Substitutions in a minibinder against a ParB/Sulfiredoxin domain protein

A helix that carries leucines and aromatic rings among arginines and lysines poses a mixed chemical problem. A partner has to cover the nonpolar side chains while leaving their charged neighbors either in water or suitably paired. Such a helix, together with an acidic loop, forms the site considered here on a ParB/Sulfiredoxin domain-containing protein from an Anaerolineaceae bacterium. The binder is a 65-residue minibinder. All structures and effects described here are computed rather than measured.

Target sequence: MQGTYMTIKTRNGLFQSALRRGFWKRLKRRLHQQPTYLEAFEQWQARTRLKGRTDCGVDSIPIKHIVGSLGRSREFDRDFMPLDDSVELRWQRLIRLYLTGITLPPIDVYLTDDGYYIIDGNHRVSVSSFLNIEYVDAHVIRLYSNVSQTSL

Starting binder: MEDFLREYAGDPDFLEFFEELEERPDDLDVGPSLRNPAYRRAFYRWMRREFRRWLRRRRAAAAAA

The two are predicted to dock like this:
């Protein structure tokens, strides 16, 4: 029995599709014993020693190489699909802007030896990923560190 | 969820079944109800049932070969 109240469905069923796609993709990752969530940047910081940084300007980066974000975000999963409805309104606004032809501004990321970490722009990546876009524009700050390449 | 994963994660037959399930059209609408724990439990129960049906068909085909 679905509850006695139906959630008001938006004319944009796209967010509901993103929630559904996220559930399936997370289930698939869990069945294959693969990571299902983004890494918090603080975990990278804990295992490395930062040596320096360089502003690399704006570049087009592959979404599949974005492995984490600043802070412990519970908004999006490893494939950038929403985890619940907490982001629904902002997500719907962004995808509508995108679909009307508006260019979204570049996201902000750190580049590390382990991949990209989002400083700002999680919702923009989520919308792009849902639309099967492979690359996003990002302002890249490269971090140089020791020990992130330990090959066991 | 965790009981489901404990049972099926890494299971070659279930992974094959899941791959076939993914190839079906996106009209498998589990919708936003998966936030609701009762609906989520019902979905896992349905998936177990579908897997058992799929496995029976596969075993019957193998016995006939």
């Amino acid at each position: 029995m679905q509850g006695t109240y139906m959630t008001i469905k938006t004319r944009n069923g796209l967010f509901q599709s993103a929630l559904r796609r996220g559930f399936w993709k997370r289930l698939k990752r869990r069945l294959h014993q693969q990571p299902t969530y983004l890494e918090a940047f603080e975990q990278w910081q804990a295992r490395t020693r930062l040596k320096g940084r360089t502003d690399c300007g704006v570049d087009s980066i592959p979404i599949k190489h974005i492995v984490g974000s600043l802070g412990r975000s519970r908004e999006f999963d490893r494939d950038f699909m929403p985890l619940d409805d907490s982001v629904e309104l902002r997500w719907q606004r962004l995808i509508r802007l995108y679909l009307t032809g508006i260019t979204l501004p570049p996201i902000d990321v750190y580049l590390t030896d382990d991949g990209y970490y989002i400083i700002d722009g999680n919702h923009r990546v989520s919308v792009s990923s849902f639309l099967n876009i492979e690359y996003v524009d990002a302002h890249v700050i490269r971090l140089y560190s020791n020990v992130s390449q330990t090959s066991l | 969820m965790e009981d489901f994963l404990r049972e099926y994660a890494g299971d070659p037959d279930f992974l094959e079944f899941f791959e076939e399930l993914e190839e079906r059209p996106d009209d498998l609408d589990v919708g936003p109800s998966l936030r609701n724990p009762a609906y989520r439990r019902a979905f896992y129960r349905w998936m177990r049932r579908e897997f058992r049906r799929w496995l029976r068909r596969r075993r019957a085909a193998a016995a006939a070969a």

In the starting complex, the binder's L5, A9, F14 and L15 gather around target L31. Binder F18 lies across target W24, L27, K28 and L31, while F43, Y44 and M47 in the binder's third helix cover the area around target F23 and W24. Salt bridges join binder E22 to target K28 and binder R35 to target D85. Each mutant is compared with the parent, meaning the best design up to that point.

The first substitution is F to G at position 14, and the bottom line is poorer predicted binding. In the parent, F14 reaches from the binder's second helix to target L31. The mutant cannot be placed on the target with confidence, so its contacts are unknown. Glycine removes the ring and also tends to destabilize helices, and either effect could be responsible.

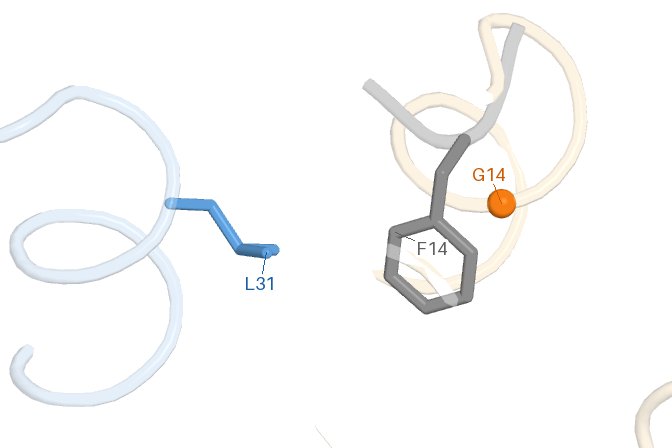
F to G at binder position 14 beside target L31, with the old side chain in gray, the new residue in orange and the target in blue. Here and below, any dashes link polar atoms that lie close in one sampled model; some don't hold up in repeat predictions, and the text doesn't count them.

The binder with G to I at position 10 is predicted to underperform the parent. G10 sits in a loop, where its backbone forms a hydrogen bond with the backbone of target L31. With isoleucine there, no reliable binding geometry emerges. Glycine can adopt backbone angles that a branched residue cannot, and this turn may depend on that freedom.

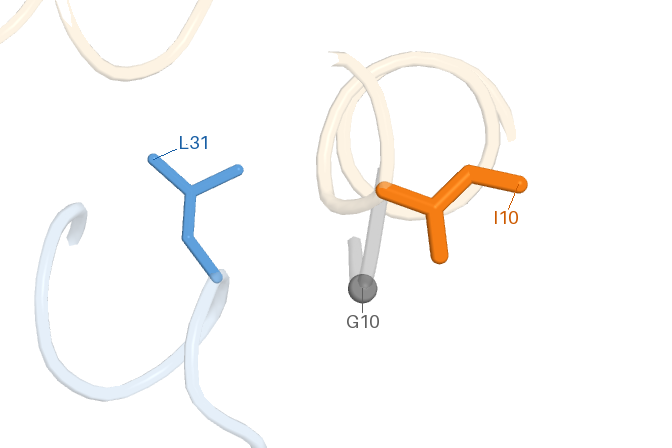
G to I at binder position 10, shown with target L31.

With L to K applied at position 15, binding is expected to be reduced. The parent's leucine, in the second helix, rests against target L31 and H32, whereas the mutant's placement is uncertain. A positive charge is plausibly a poor replacement beside a leucine on a helix already rich in basic residues.

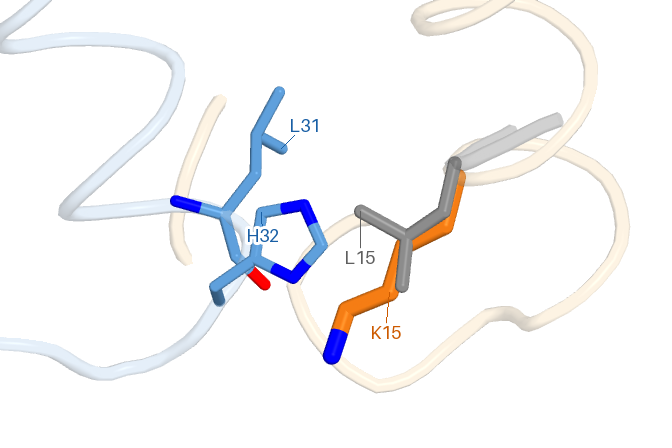
L to K at binder position 15 near target L31 and H32, with the mutant laid onto the parent's pose.

As modelled, L to A at position 15 is a loss for binding, and again the complex is poorly defined. Alanine is uncharged and well suited to a helix, so charge cannot explain both results at this position. The simpler inference is that leucine supplies nonpolar bulk against target L31 and H32 that neither replacement reproduces.

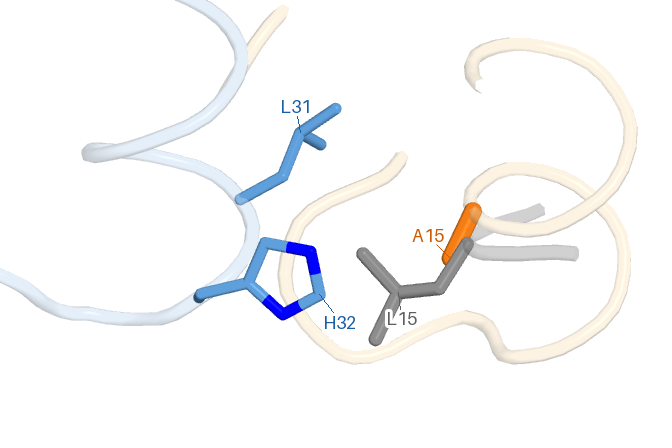
L to A at binder position 15, shown with target L31 and H32.

For the mutant with A to L at position 9, the computed result is a loss of binding relative to the parent. The methyl group of A9, in the loop after the first helix, touches target L31. Leucine offers more nonpolar surface, yet leaves no dependable arrangement of the two chains. There may be too little room for so long a side chain.

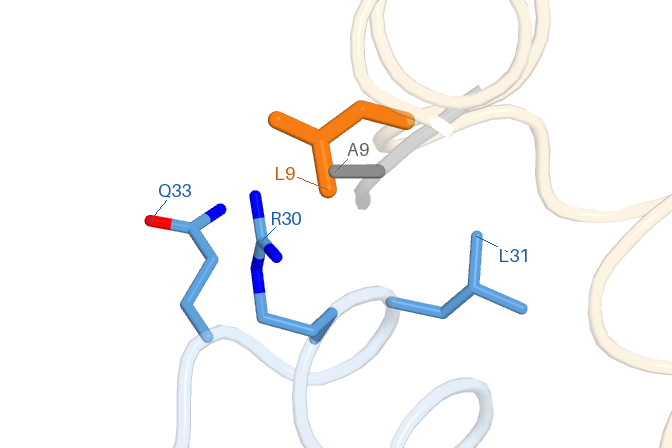
A to L at binder position 9, shown with target R30, L31 and Q33.

The substitution R to L at position 35 is a predicted improvement on the parent. The arginine, in a binder loop, lies against target D85 and forms a salt bridge with it. Leucine gives up that pairing and only grazes target L83, so the contacts do not explain the gain. An exposed salt bridge can be worth little, since both charges are already well solvated by water. L35 is carried forward in the new parent.

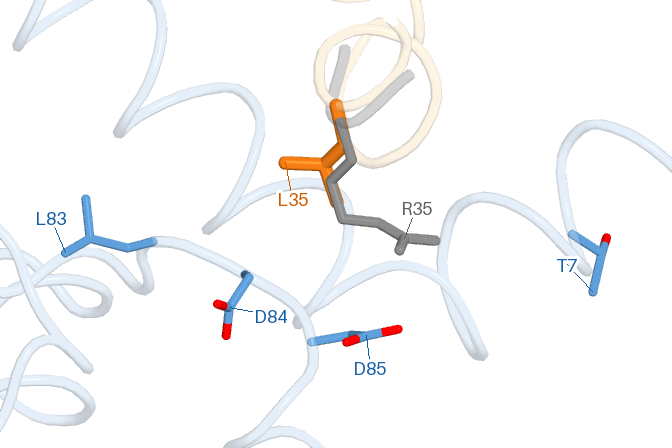
R to L at binder position 35, shown with target T7, L83, D84 and D85.

For L to N at position 21, the prediction comes down to poorer binding. L21 lies in the loop after the second helix, against the indole ring of target W24. The asparagine mutant has no well-determined position on the target. A small polar amide presumably covers that ring less well than leucine does.

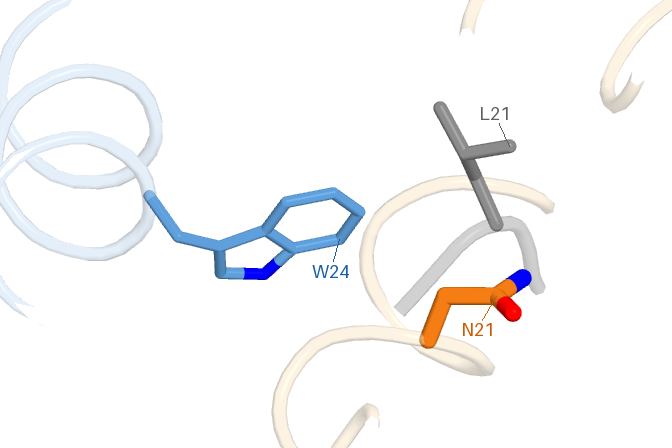
L to N at binder position 21, shown with target W24.

The binder with L to K at position 15, now made on the parent containing L35, is expected to fall short of that parent. As before, leucine's contact with target L31 and H32 gives way to an uncertain complex. The same result in both backgrounds supports a local preference for leucine.

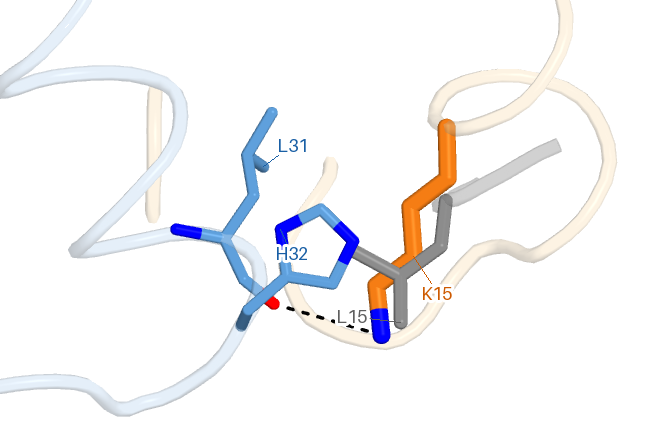
L to K at binder position 15, shown with target L31 and H32.

With F to V at position 14, predicted binding is greatly reduced. The contact between the ring and target L31 is once more replaced by a complex that cannot be modelled reliably. Valine is nonpolar, but like glycine it is smaller than phenylalanine and less favorable in a helix. Both results suggest that this position needs reach and helical stability as well as nonpolar character.

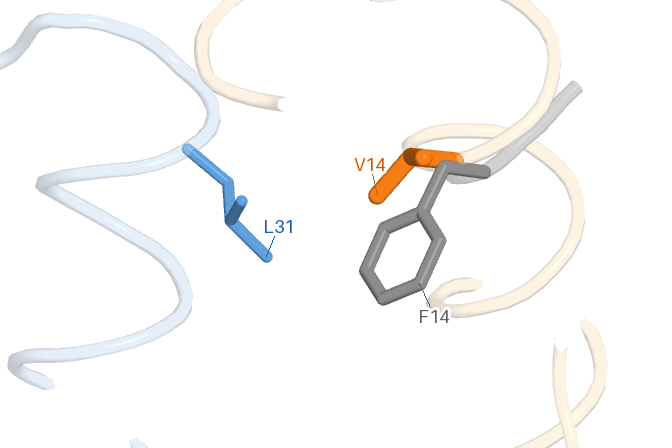
F to V at binder position 14, shown with target L31.

By the computed comparison, L to V at position 5 is a gain for binding. Leucine in the first helix touches target R30 and L31, while valine keeps only the contact with R30. The binder also shifts on the target. Binder D29 gains a backbone hydrogen bond to target S17 and a salt bridge with target R21, and binder V30 gains a backbone hydrogen bond to target R20. The shorter side chain may let the whole binder settle more favorably. V5 joins L35 in the parent.

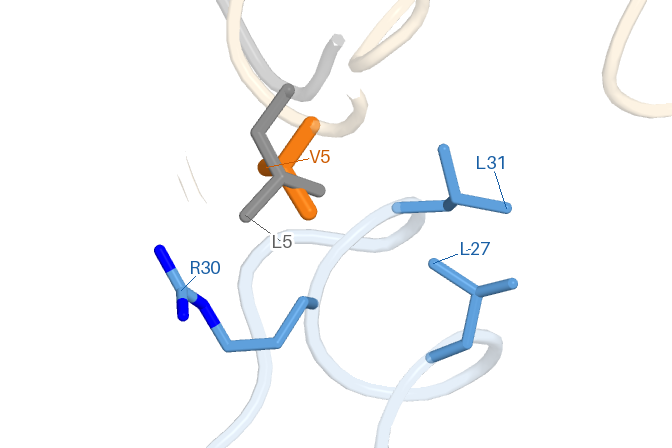
L to V at binder position 5, shown with target L27, R30 and L31.

When binding is modelled for F to Y at position 18, the result is a loss relative to the parent. Tyrosine keeps the contacts that this second-helix residue makes with target W24, L27, K28 and L31, and adds a hydrogen bond to the backbone of W24. The binder moves, however. Its E19 gains a salt bridge with target K28, but its L28 and D29 lose their polar links to target S17, R20 and R21. Making room for the hydroxyl may cost more than the new bonds return.

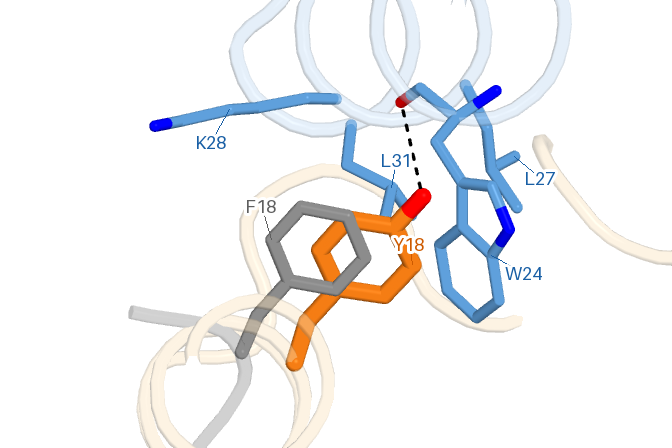
F to Y at binder position 18, shown with target W24, L27, K28 and L31.

The substitution A to T at position 9 brings essentially no change in predicted binding. Alanine touches target L31, whereas threonine lies against target Q33. Taken with the leucine mutant, which had an earlier parent, this suggests that the loop accepts a compact side chain more readily than a long one. The parent keeps A9.

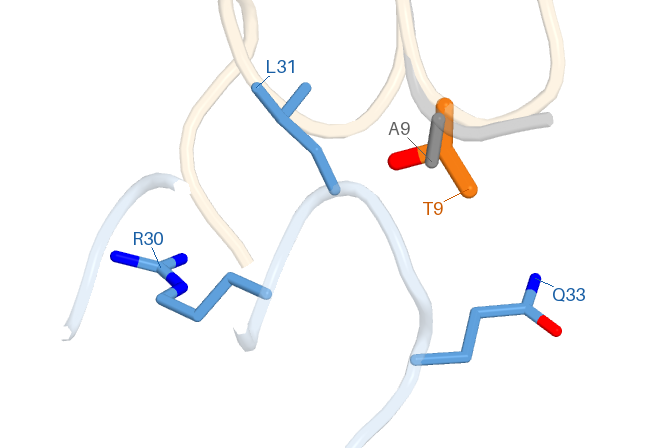
A to T at binder position 9, shown with target R30, L31 and Q33.

The upshot of Y to W at position 44 is poorer computed binding. Tyrosine in the third helix lies against target F23, and tryptophan extends that contact to target L27. The binder shifts, and its L28 and D29 lose their links to target S17, R20 and R21. The larger ring may be hard to accommodate without displacing the rest of the interface.

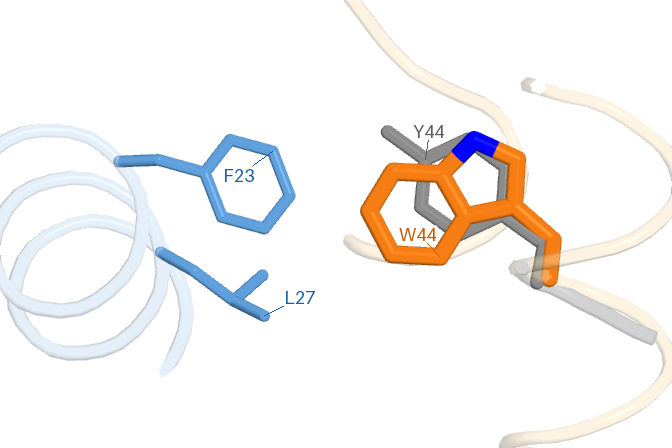
Y to W at binder position 44 near target F23 and L27, with the parent laid onto the mutant's pose.

The binder with M to F at position 1 is predicted to bind less well than the parent. The terminal methionine lies on target F23 and L27. Phenylalanine keeps these contacts and also reaches target R30, but binder D29 and V30 lose their bonds to target S17, R20 and R21. A rigid ring may adapt to this surface less easily than a flexible methionine.

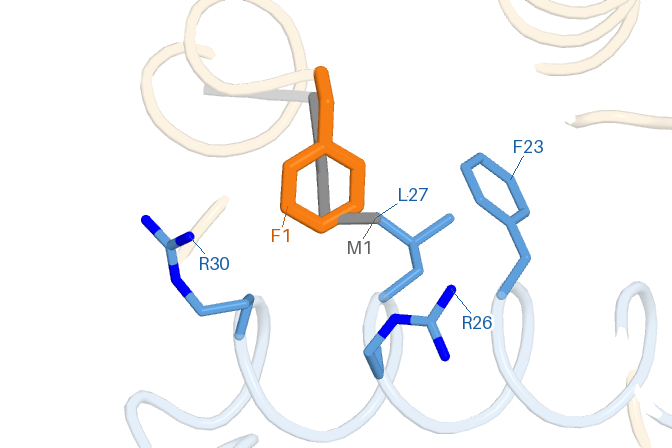
M to F at binder position 1, shown with target F23, R26, L27 and R30.

With M to Y at position 1, binding is likewise expected to weaken. Tyrosine leaves target F23 and L27 and merely brushes target R30, while binder L28 and D29 lose their polar links to the target. The two aromatic mutants sit differently yet both fare worse, which is consistent with a preference for a slender, flexible side chain.

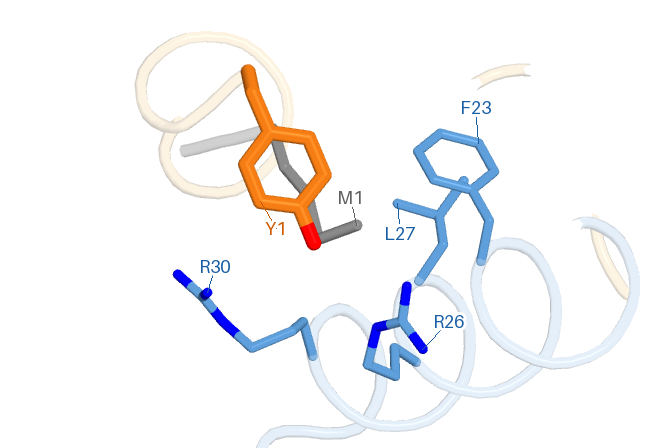
M to Y at binder position 1, shown with target F23, R26, L27 and R30.

Judged from the prediction, F to W at position 18 is a loss for binding. Tryptophan touches the same target residues as phenylalanine, namely W24, L27, K28 and L31, but the binder is displaced. Its L28 leaves target W24, and its D29 parts from target S17 and R21. Since tyrosine also moves the binder, phenylalanine seems to fill the available space already.

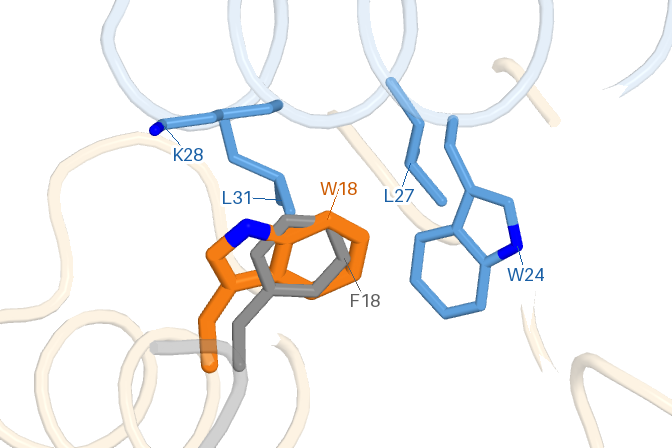
F to W at binder position 18, shown with target W24, L27, K28 and L31.

For Y to F at position 44, the modelled result is approximate parity with the parent. Phenylalanine keeps the contact with target F23 and adds target L27, so the hydroxyl appears dispensable. Binder L28 and D29 lose the same links as in the tryptophan mutant, this time without an evident penalty. Those losses alone are therefore a doubtful explanation for the earlier setbacks, and ring size better separates the two mutants at this position. Y44 stays in the parent.

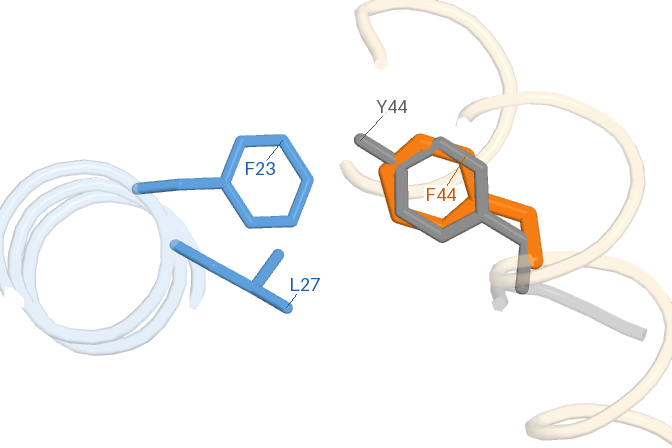
Y to F at binder position 44, shown with target F23 and L27.

The substitution L to P at position 34 is a large predicted improvement on the parent. In the loop before the third helix, leucine touches only target F23, whereas proline nestles against target L19, R20 and F23. The binder shifts, bringing its R24 onto target W24, its L35 onto target D85, and its D26 into a salt bridge with target R20. In exchange, binder L15 leaves target H32 and binder E22 gives up its salt bridge with target K28. Proline restricts the backbone, and it may hold the loop in a shape that suits this end of the helix. P34 is retained.

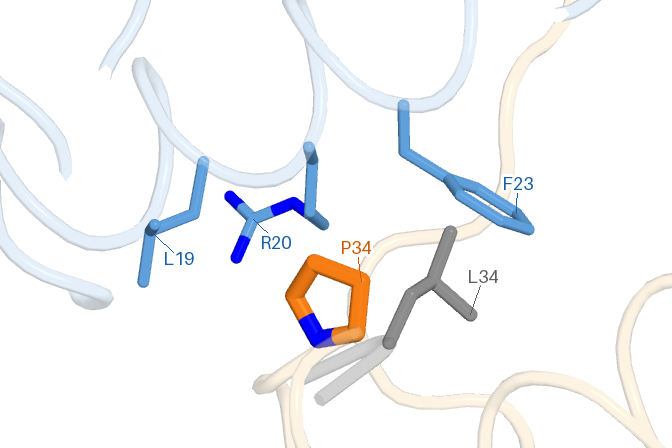
L to P at binder position 34, shown with target L19, R20 and F23.

The best design overall carries L to V at position 5, L to P at position 34 and R to L at position 35. It is predicted to bind far better than the starting design, with a confidently modelled interface.

Final binder: MEDFVREYAGDPDFLEFFEELEERPDDLDVGPSPLNPAYRRAFYRWMRREFRRWLRRRRAAAAAA

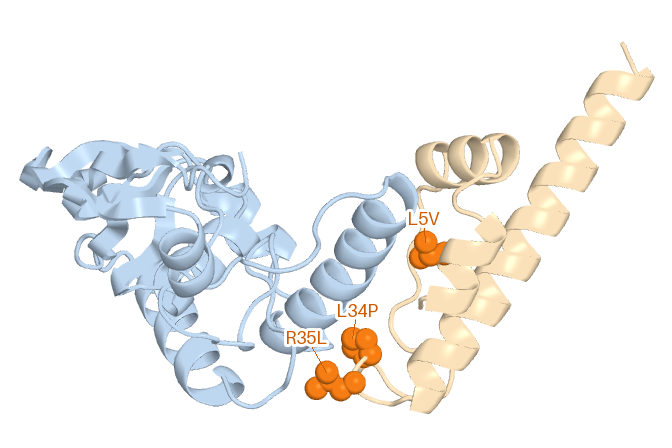
The final complex, with the target in pale blue, the binder in pale orange and the side chains that differ from the start as orange spheres.

On this target, the predictions favor close nonpolar coverage of the stripe formed by L19, F23, W24, L27 and L31. Around target L31, they favor phenylalanine at binder position 14, leucine at 15, a compact residue at 9 and glycine at 10. In the middle of the stripe, they favor phenylalanine at 18, leucine at 21, a flexible methionine at 1, and tyrosine or phenylalanine at 44, with binder F43 and M47 present throughout. Valine is preferred to leucine at 5, and proline at 34 with leucine at 35 suits the end near target L19 and the acidic loop. Salt bridges from binder E2 to target R30 and from binder D26 to target R20 border the final interface, though neither is tested alone, and those to target D85 and K28 appear expendable. The changes to avoid, by these predictions, are smaller or polar side chains at 14, 15 and 21, bulky ones at 9 and 10, aromatic rings at 1, anything larger than phenylalanine at 18, and tryptophan at 44.